Scientist: I have a two-chain model of a small binder against FliT, a bacterial flagellar protein. These are the starting sequences.
Target, FliT: MASALAYSLVDQYCVARDALNEVDSDLGCISALLADVADKIVDDPDSLSPESLQQWPSHEAIRSMIRARKHYHDAMQAAWTHMTDKDRRTVGRMPPFGASDPTRPLI
Binder, starting design: SEIKERGKRYLRERGGEDGAFQDPENPNIVFAFYKGKVQELSVEEFDYLVELLLKNNPKVKDPQEAAIVIAALLEKVEKAEKRR

The predicted pose of the binder on its target:
């Protein structure tokens, strides 16, 4: 009866959610460095730790993680879209997508 | 590179002003300017880093301030990478 494609929509959502959380944890490792730079850029930029700067991921690694993040969020959205109201109550609320306003000018 | 030289031209045309400027010739590229230095990022990388900064750093008030932080960070990362 069960097939290789027979994961429930709830299972699909939760697998994608767990993968998204793992990617966000990896990206969150850079958040402390961004906060430190934001604090120090005007006053004391030379005090930034060289060890922390050397651990900053490559542009390619960051892009790969961002694309994975979007992929898993889209998988959650797709599962959510097809869920019944009962299924949606089981998983809770859909997490908000990113805060960027797509219409903002970059100037 | 050709993209880097284009970014330097835009910086000059903008009077050396720090901040961000999306490349009109390739809209997937953002130039980030900091103290006369040019960093280039993809739009998706730039947008994510701006989002992260604005959510988690109350001192960063708007996307142009975020762009300056990102440009400064990337300049210092590049300098640190020379030591690898």
């Amino acid at each position: 009866m069960a097939s290789a494609l027979a994961y429930s929509l709830v299972d699909q959502y939760c697998v994608a959610r767990d993968a998204l959380n793992e990617v966000d944890s990896d990206l969150g490792c850079i958040s402390a460095l961004l906060a430190d730079v934001a604090d120090k850029i005007v006053d004391d930029p030379d005090s930034l730790s060289p060890e922390s700067l050397q651990q900053w991921p490559s542009h390619e690694a960051i892009r790969s993680m961002i694309r994975a993040r979007k992929h898993y969020h889209d998988a959650m959205q797709a599962a959510w879209t097809h869920m019944t109201d009962k299924d949606r109550r089981t998983v809770g609320r859909m997490p908000p997508f990113g805060a960027s306003d797509p219409t903002r000018p970059l100037i | 590179s050709e993209i880097k030289e284009r970014g330097k031209r835009y910086l000059r045309e903008r009077g050396g002003e720090d901040g961000a400027f999306q490349d009109p010739e390739n809209p997937n590229i953002v130039f980030a300017f900091y103290k006369g230095k040019v960093q280039e990022l993809s739009v998706e990388e730039f947008d994510y880093l701006v989002e992260l900064l604005l959510k988690n750093n109350p001192k960063v008030k708007d996307p142009q301030e975020a762009a300056i932080v990102i440009a400064a960070l990337l300049e210092k990362v590049e300098k640190a990478e020379k030591r690898r």
How does the binder sit?

Colleague: Every structure and every binding outcome we'll discuss comes from a structure prediction model; none was measured. In the model, the binder lays helix 2, helix 3 and the loop between them against the target's helices. Much of the contact is greasy: binder Leu52 and Leu53 meet target Leu34, and binder Leu73 sits among target Leu33, Leu34, Val37 and Trp56. Charged pairs add to this. Binder Glu44 and Glu45 form salt bridges with target Arg67 and Arg63, and Glu45 also hydrogen-bonds to target His59. Binder Lys59 and Lys76 pair with target Asp39 and Asp46.

Scientist: Take the loop between those helices. Should I expect p.Val60Met to leave binding to the target intact, or change it?

Colleague: Change it, for the worse, according to the prediction. Val60 only grazes target Ala38, while Met60 reaches target Val42. The whole pose shifts, though, and Glu44 loses its salt bridge with target Arg67, as Glu45 loses its hydrogen bond to His59. A new salt bridge from binder Lys35 to target Asp46 doesn't make up for that. My inference is that the longer side chain doesn't fit here without disturbing better contacts. The starting design remains the best design so far.

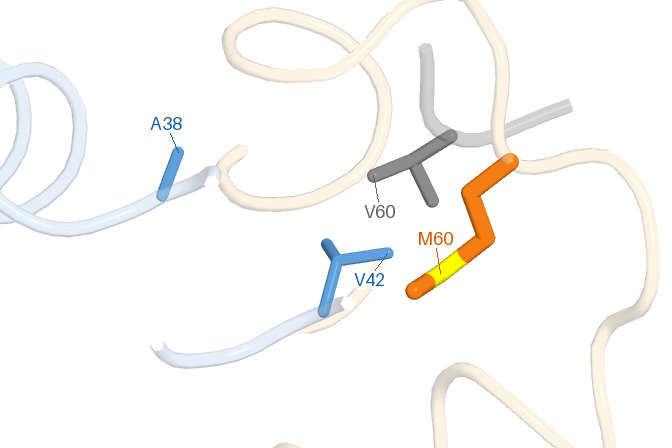
Close-up of p.Val60Met near target Ala38 and Val42, with the old side chain in gray, the new one in orange and the target's residues in blue. The close-ups each come from a single predicted structure, whose polar contacts are dashed; the text counts only contacts that most of the models share.

Scientist: On helix 3, is p.Leu74Thr something I'd regret ordering, binding-wise?

Colleague: Probably; binding is predicted to get worse. Both side chains rest on target His59, but threonine is smaller and more polar, so it likely offers less greasy surface. Nearby contacts go too: Val69 with target Ala38, Ala72 with Ile41, and Leu73 with Val37. Leu74 stays.

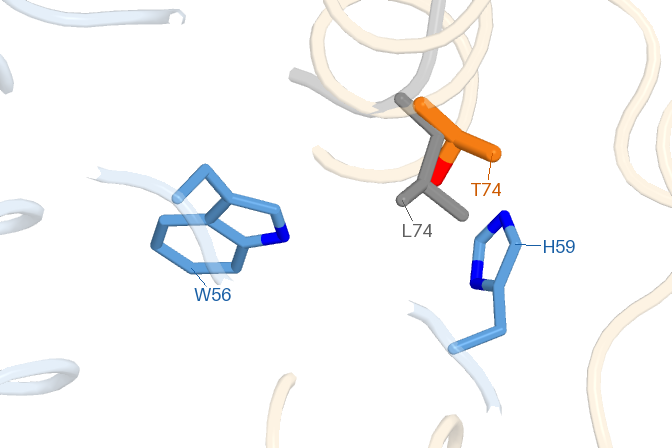
Close-up of p.Leu74Thr with target Trp56 and His59.

Scientist: I'm deciding whether to order a variant with three mutations: p.Gln64Glu and p.Leu73Ala on helix 3, and p.Arg84Tyr at the C-terminal end. Does it bind the target better or worse than the best design so far?

Colleague: Worse; the model expects binding to drop. Residue 64 has no steady target contact before or after. Leu73 fills a pocket formed by target Leu33, Leu34, Val37 and Trp56, and Ala73 only brushes the first three. Arg84 hydrogen-bonds to the backbone of target Gln54, a contact Tyr84 lacks. Losing leucine's bulk is a likely contributor, but the mutations came together, so none can be blamed alone. The best design is unchanged.

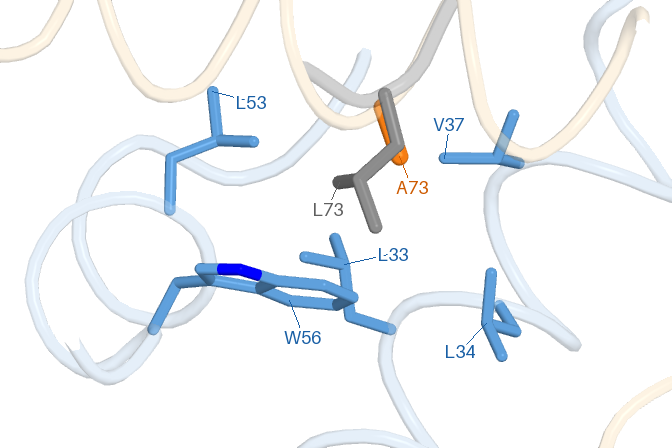
Close-up of p.Leu73Ala with target Leu33, Leu34, Val37, Leu53 and Trp56.

Scientist: Helix 2 next. Does p.Tyr48Phe render the binder less effective at binding the target?

Colleague: No, more effective, by prediction. The listed contacts don't change: both rings pack against target Leu27 and Ile66. The contacts alone therefore don't explain the gain. A reasonable inference is that tyrosine's polar hydroxyl gains nothing in such a greasy spot, so phenylalanine suits it better. Phe48 is carried forward in the new best design.

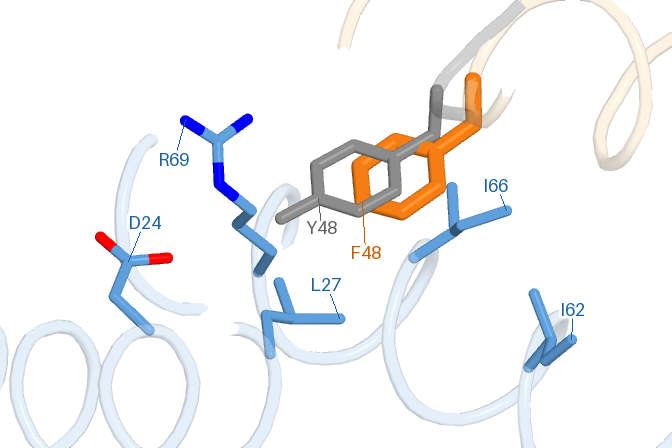
Close-up of p.Tyr48Phe with target Asp24, Leu27, Ile62, Ile66 and Arg69.

Scientist: Back in the loop, should I expect p.Lys59Leu to leave binding intact, or change it?

Colleague: Change it, for the worse, in the model's ranking. Lys59 forms a salt bridge with target Asp39; Leu59 barely reaches that residue. Leucine has no charge to offer an aspartate, which probably accounts for the loss. Lys59 stays.

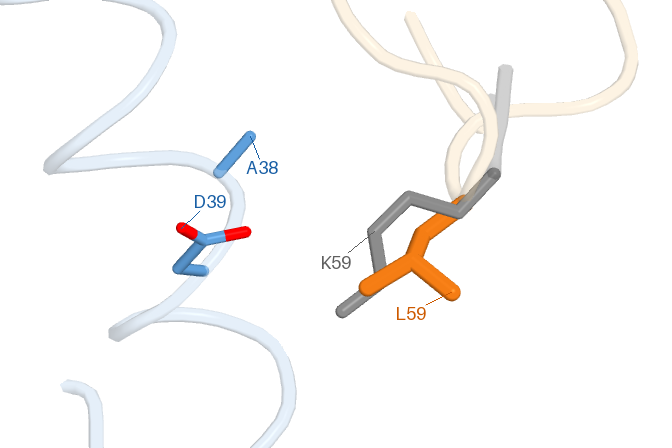
Close-up of p.Lys59Leu with target Ala38 and Asp39.

Scientist: Is a variant combining p.Ala20Leu on strand 1 with p.Glu44Lys and p.Phe46Tyr on helix 2 something I'd regret ordering?

Colleague: Very probably; predicted binding gets far worse. Residue 20 has no steady target contact either way, and Tyr46 actually gains packing on target Leu106. At position 44, a glutamate paired with target Arg67 becomes a lysine that hardly touches Ile66. Placing positive charge near an arginine is the likeliest problem, though the three mutations weren't separated. None is kept.

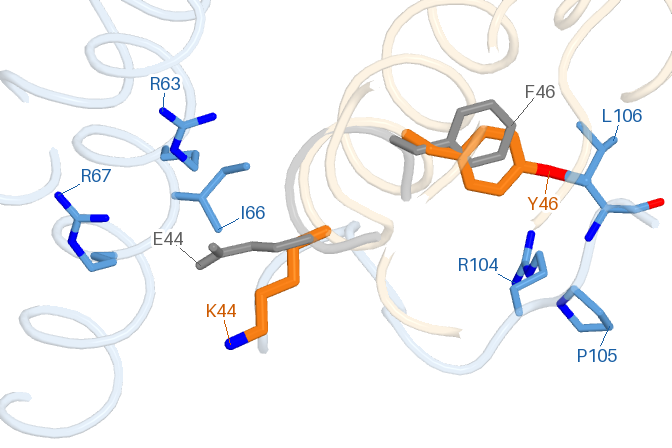
Close-up of p.Glu44Lys and p.Phe46Tyr with target Arg63, Ile66, Arg67, Arg104, Pro105 and Leu106.

Scientist: I'm deciding whether to order the p.Glu45Gln variant, also on helix 2. Better or worse than the best design so far?

Colleague: Much worse; binding is predicted to drop sharply. Glu45 has a salt bridge with target Arg63, a hydrogen bond to His59, and packing on His59 and Ile62. Gln45 retains only light touches there. The neighbouring Glu44 also loses its salt bridge with Arg67, and a new one between binder Glu51 and target Arg69 doesn't rescue the variant. Glutamine is similar in size but uncharged, so the missing negative charge is the natural suspect. Glu45 stays.

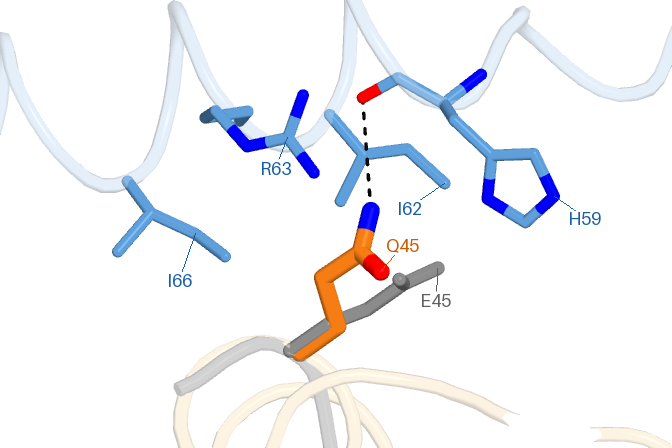
Close-up of p.Glu45Gln with target His59, Ile62, Arg63 and Ile66.

Scientist: On helix 3, does p.Ala72Ile render the binder less effective?

Colleague: No, more effective, the model predicts. Ala72 packs on target Ile41; Ile72 does too, and also covers Pro45. The pose shifts, with binder Asn57 now hydrogen-bonding to target Asp39 and the backbone of Ala35, while Lys59 pairs with Asp43. A few contacts elsewhere are lost, including Val69 with Val37. The larger greasy side chain probably fills space that alanine leaves open. This variant, with Phe48 and Ile72, becomes the best design so far.

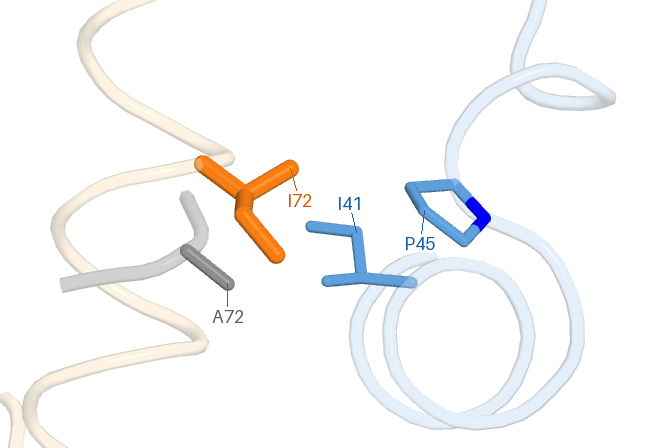
Close-up of p.Ala72Ile with target Ile41 and Pro45.

Scientist: Over on strand 3, should I expect p.Leu41Phe to leave binding intact, or change it?

Colleague: Change it, for the worse, by prediction, even though Phe41 packs on target His59 where Leu41 only grazed it. Binder Lys76 also gains a salt bridge with Asp46, while Leu73 loses its packing on target Leu53. Those contacts don't clearly explain the decline, so I'd leave the cause open. Leu41 stays.

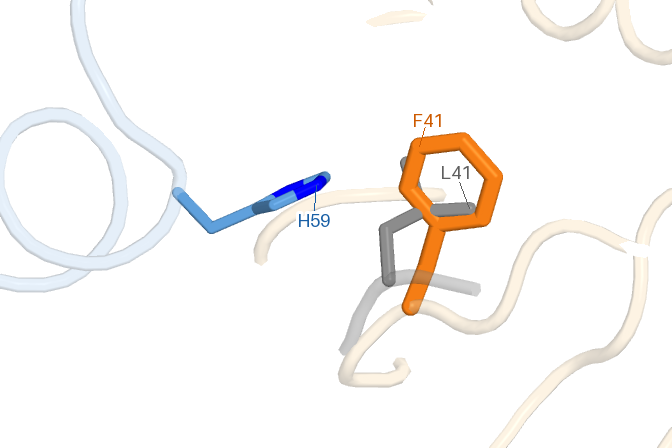
Close-up of p.Leu41Phe with target His59.

Scientist: Is p.Phe21Leu, on strand 1, something I'd regret ordering?

Colleague: Not really; predicted binding is about unchanged. Neither side chain has a steady target contact, which fits the flat result. With nothing gained, the best design keeps Phe21.

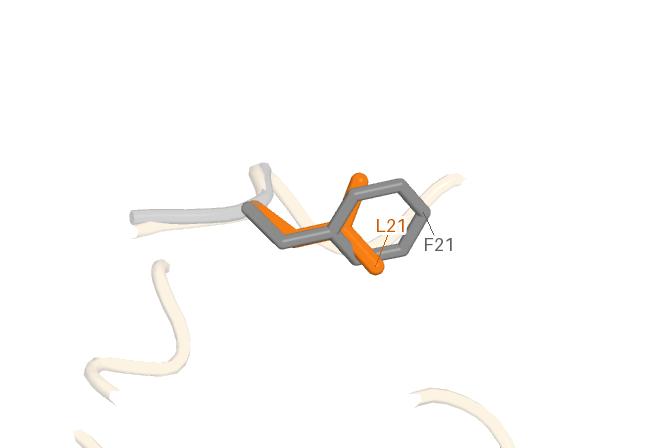
Close-up of p.Phe21Leu, with no target residue close enough to be drawn.

Scientist: I'm deciding whether to order the p.Glu78Asp variant, on helix 3. Better or worse than the best design so far?

Colleague: Neither; the model puts it at about the same level. Residue 78 has no steady target contact with either side chain, and the mutation keeps the negative charge. Elsewhere, Lys76 gains a salt bridge with target Asp46 and Leu73 loses packing on Leu53, with little net effect. Glu78 stays.

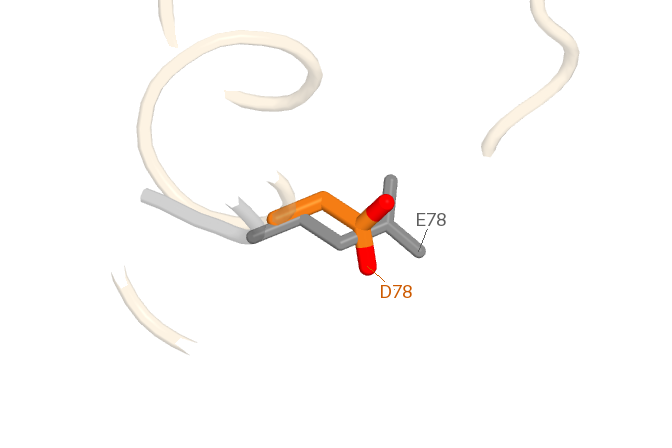
Close-up of p.Glu78Asp, with no target residue close enough to be drawn.

Scientist: Position 44 again, on its own this time. Does p.Glu44Val render the binder less effective?

Colleague: No; equally effective, as far as the prediction can tell. Glu44 has its salt bridge with target Arg67. Val44 gives that up and packs on Ile66, Leu106 and Ile107 instead. The likely reading is that greasy contact pays for the lost charge pair. Glu44 remains in the best design.

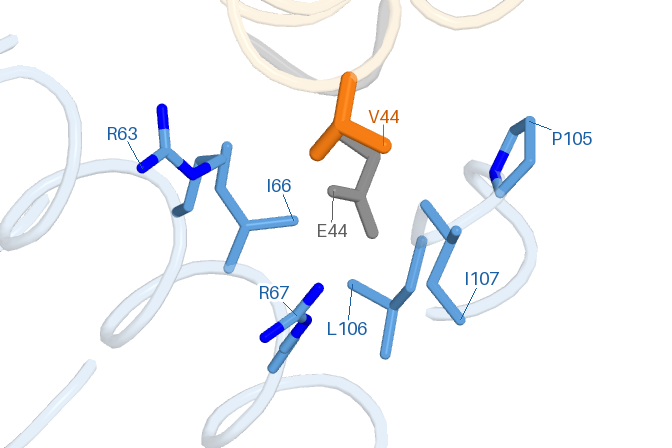
Close-up of p.Glu44Val with target Arg63, Ile66, Arg67, Pro105, Leu106 and Ile107.

Scientist: Should I expect p.Glu40Ala on strand 3, p.Phe48Met on helix 2 and p.Lys76Gln on helix 3, all together, to leave binding intact, or change it?

Colleague: Change it, for the worse, the model says. Residue 40 barely meets target His59 in either form. Phe48 packs on target Leu27, Ile30, Ile62, Ile66 and Thr103; Met48 keeps Leu27 and Ile66, adds Arg69 and loses the rest. Gln76 lacks Lys76's hydrogen bond to the backbone of Pro45. The pose also shifts, and Asn57 loses its hydrogen bonds. Swapping out the aromatic ring may well hurt, but the trio can't be untangled. None is carried forward.

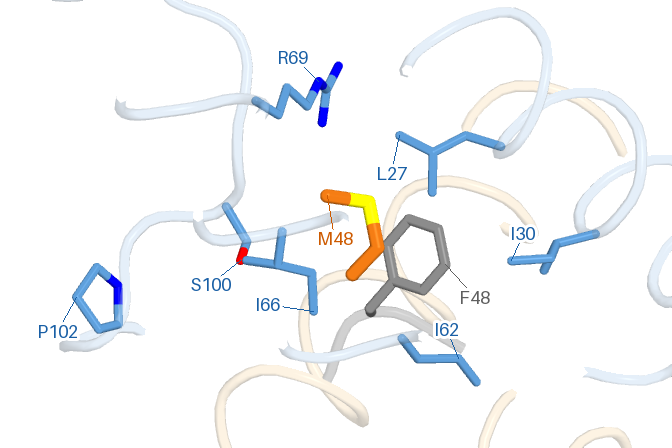
Close-up of p.Phe48Met with target Leu27, Ile30, Ile62, Ile66, Arg69, Ser100 and Pro102.

Scientist: Is a variant with p.Glu44Ile and p.Leu52Glu on helix 2, plus p.Lys76Tyr on helix 3, something I'd regret ordering?

Colleague: No, it's predicted to improve binding. Ile44 trades the salt bridge with Arg67 for packing on target Arg63, Ile66 and Arg67. Glu52 gives up Leu34 but hydrogen-bonds to Ser31. Tyr76 keeps the hydrogen bond to the backbone of Pro45 and packs on Leu48 and Pro50. Each new side chain seems to suit its neighbours, but the credit belongs to the set. All three join Phe48 and Ile72 in the new best design.

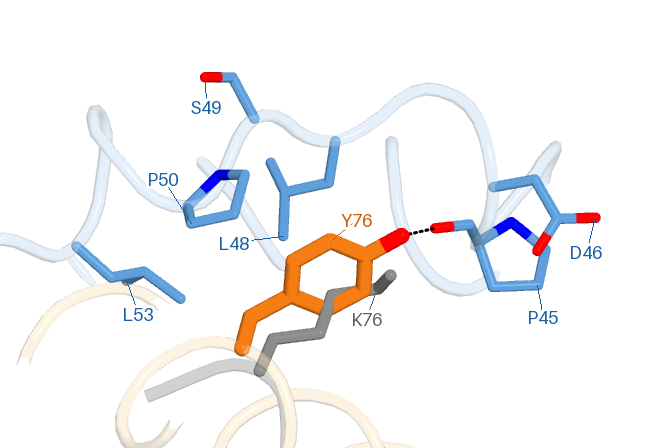
Close-up of p.Lys76Tyr with target Pro45, Asp46, Leu48, Ser49, Pro50 and Leu53.

Scientist: Near the end of helix 3, I'm deciding whether to order p.Ala80Glu. Better or worse than the best design so far?

Colleague: Neither; predicted binding is about the same. Ala80 and Glu80 both pack on target Pro50 and Gln54, so the added size and charge seem to bring no new contact of note. Ala80 stays.

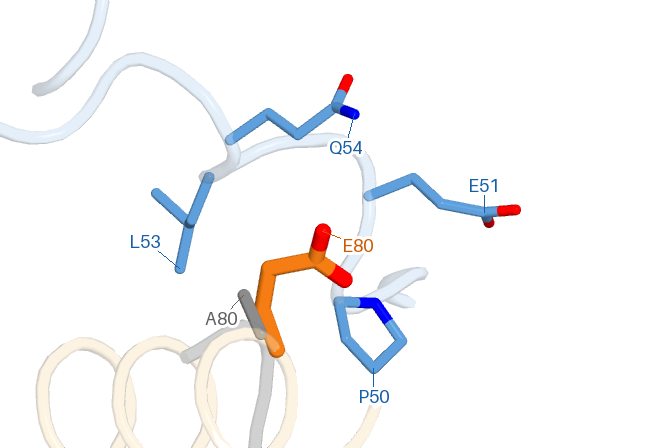
Close-up of p.Ala80Glu with target Pro50, Glu51, Leu53 and Gln54.

Scientist: Does combining p.Ser42Glu on strand 3 with p.Ile44Val and p.Leu53Phe on helix 2 render the binder less effective?

Colleague: Yes, less effective, by prediction. Glu42 does gain salt bridges with target Arg63 and Arg67. But Val44 only skims Arg63 and Ile66, where Ile44 packs firmly, and Phe53 moves from Leu34 to Ala38. Asn57 also loses its contacts with Ala35. Valine's smaller size may be part of it, but the shared result can't be divided. The best design is unchanged.

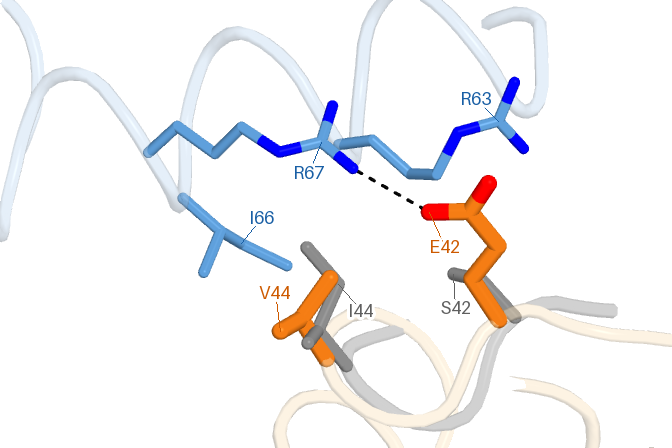
Close-up of p.Ile44Val and p.Ser42Glu with target Arg63, Ile66 and Arg67.

Scientist: So which design comes out on top overall?

Colleague: The one carrying p.Glu44Ile, p.Tyr48Phe, p.Leu52Glu, p.Ala72Ile and p.Lys76Tyr. It is predicted to bind far better than the starting design, and the model is confident of its interface. Whether it really binds is unknown.
Final design: SEIKERGKRYLRERGGEDGAFQDPENPNIVFAFYKGKVQELSVIEFDFLVEELLKNNPKVKDPQEAAIVIAILLEYVEKAEKRR

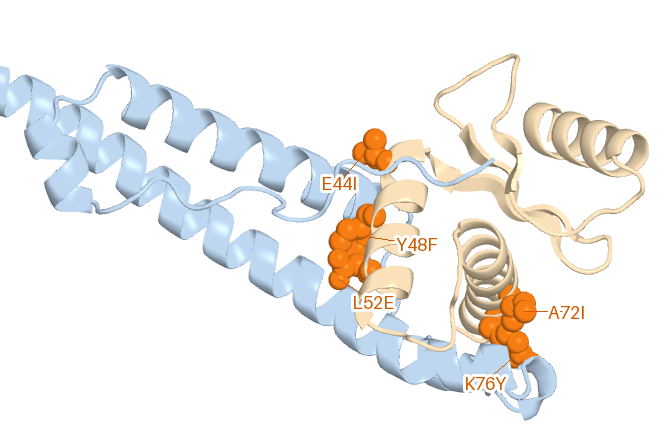
The whole final complex, with the target in pale blue, the binder in pale orange, and the side chains that differ from the start as orange spheres.

Scientist: What does this target want from a binder, then?

Colleague: The predictions favor greasy side chains on helices 2 and 3, with charge at a few chosen points. On helix 2, position 48 favors phenylalanine over tyrosine against target Leu27 and Ile66; methionine appeared only in a losing trio. Position 45 needs glutamate for target Arg63 and His59, since even glutamine is costly. Position 44 is more forgiving: glutamate and valine come out level when swapped alone, and isoleucine belongs to the winning set. Lysine there, facing Arg67, is best avoided, though it was only tried in company.

On helix 3, isoleucine at 72 covers target Ile41 and Pro45, and leucine at 74 beats threonine against His59. Keeping leucine at 73, near Trp56, looks wise, though alanine was tested only alongside other mutations. Glu52, by Ser31, and Tyr76, by Pro45 and Pro50, are promising, but their separate contributions are unknown.

In the loop, keep Lys59 for the target's aspartates and avoid the longer methionine at 60. Leave Leu41 alone too: extra contact with His59 didn't help there. Positions 21, 78 and 80 tolerated the single mutations tried, so they look like poor places to seek gains.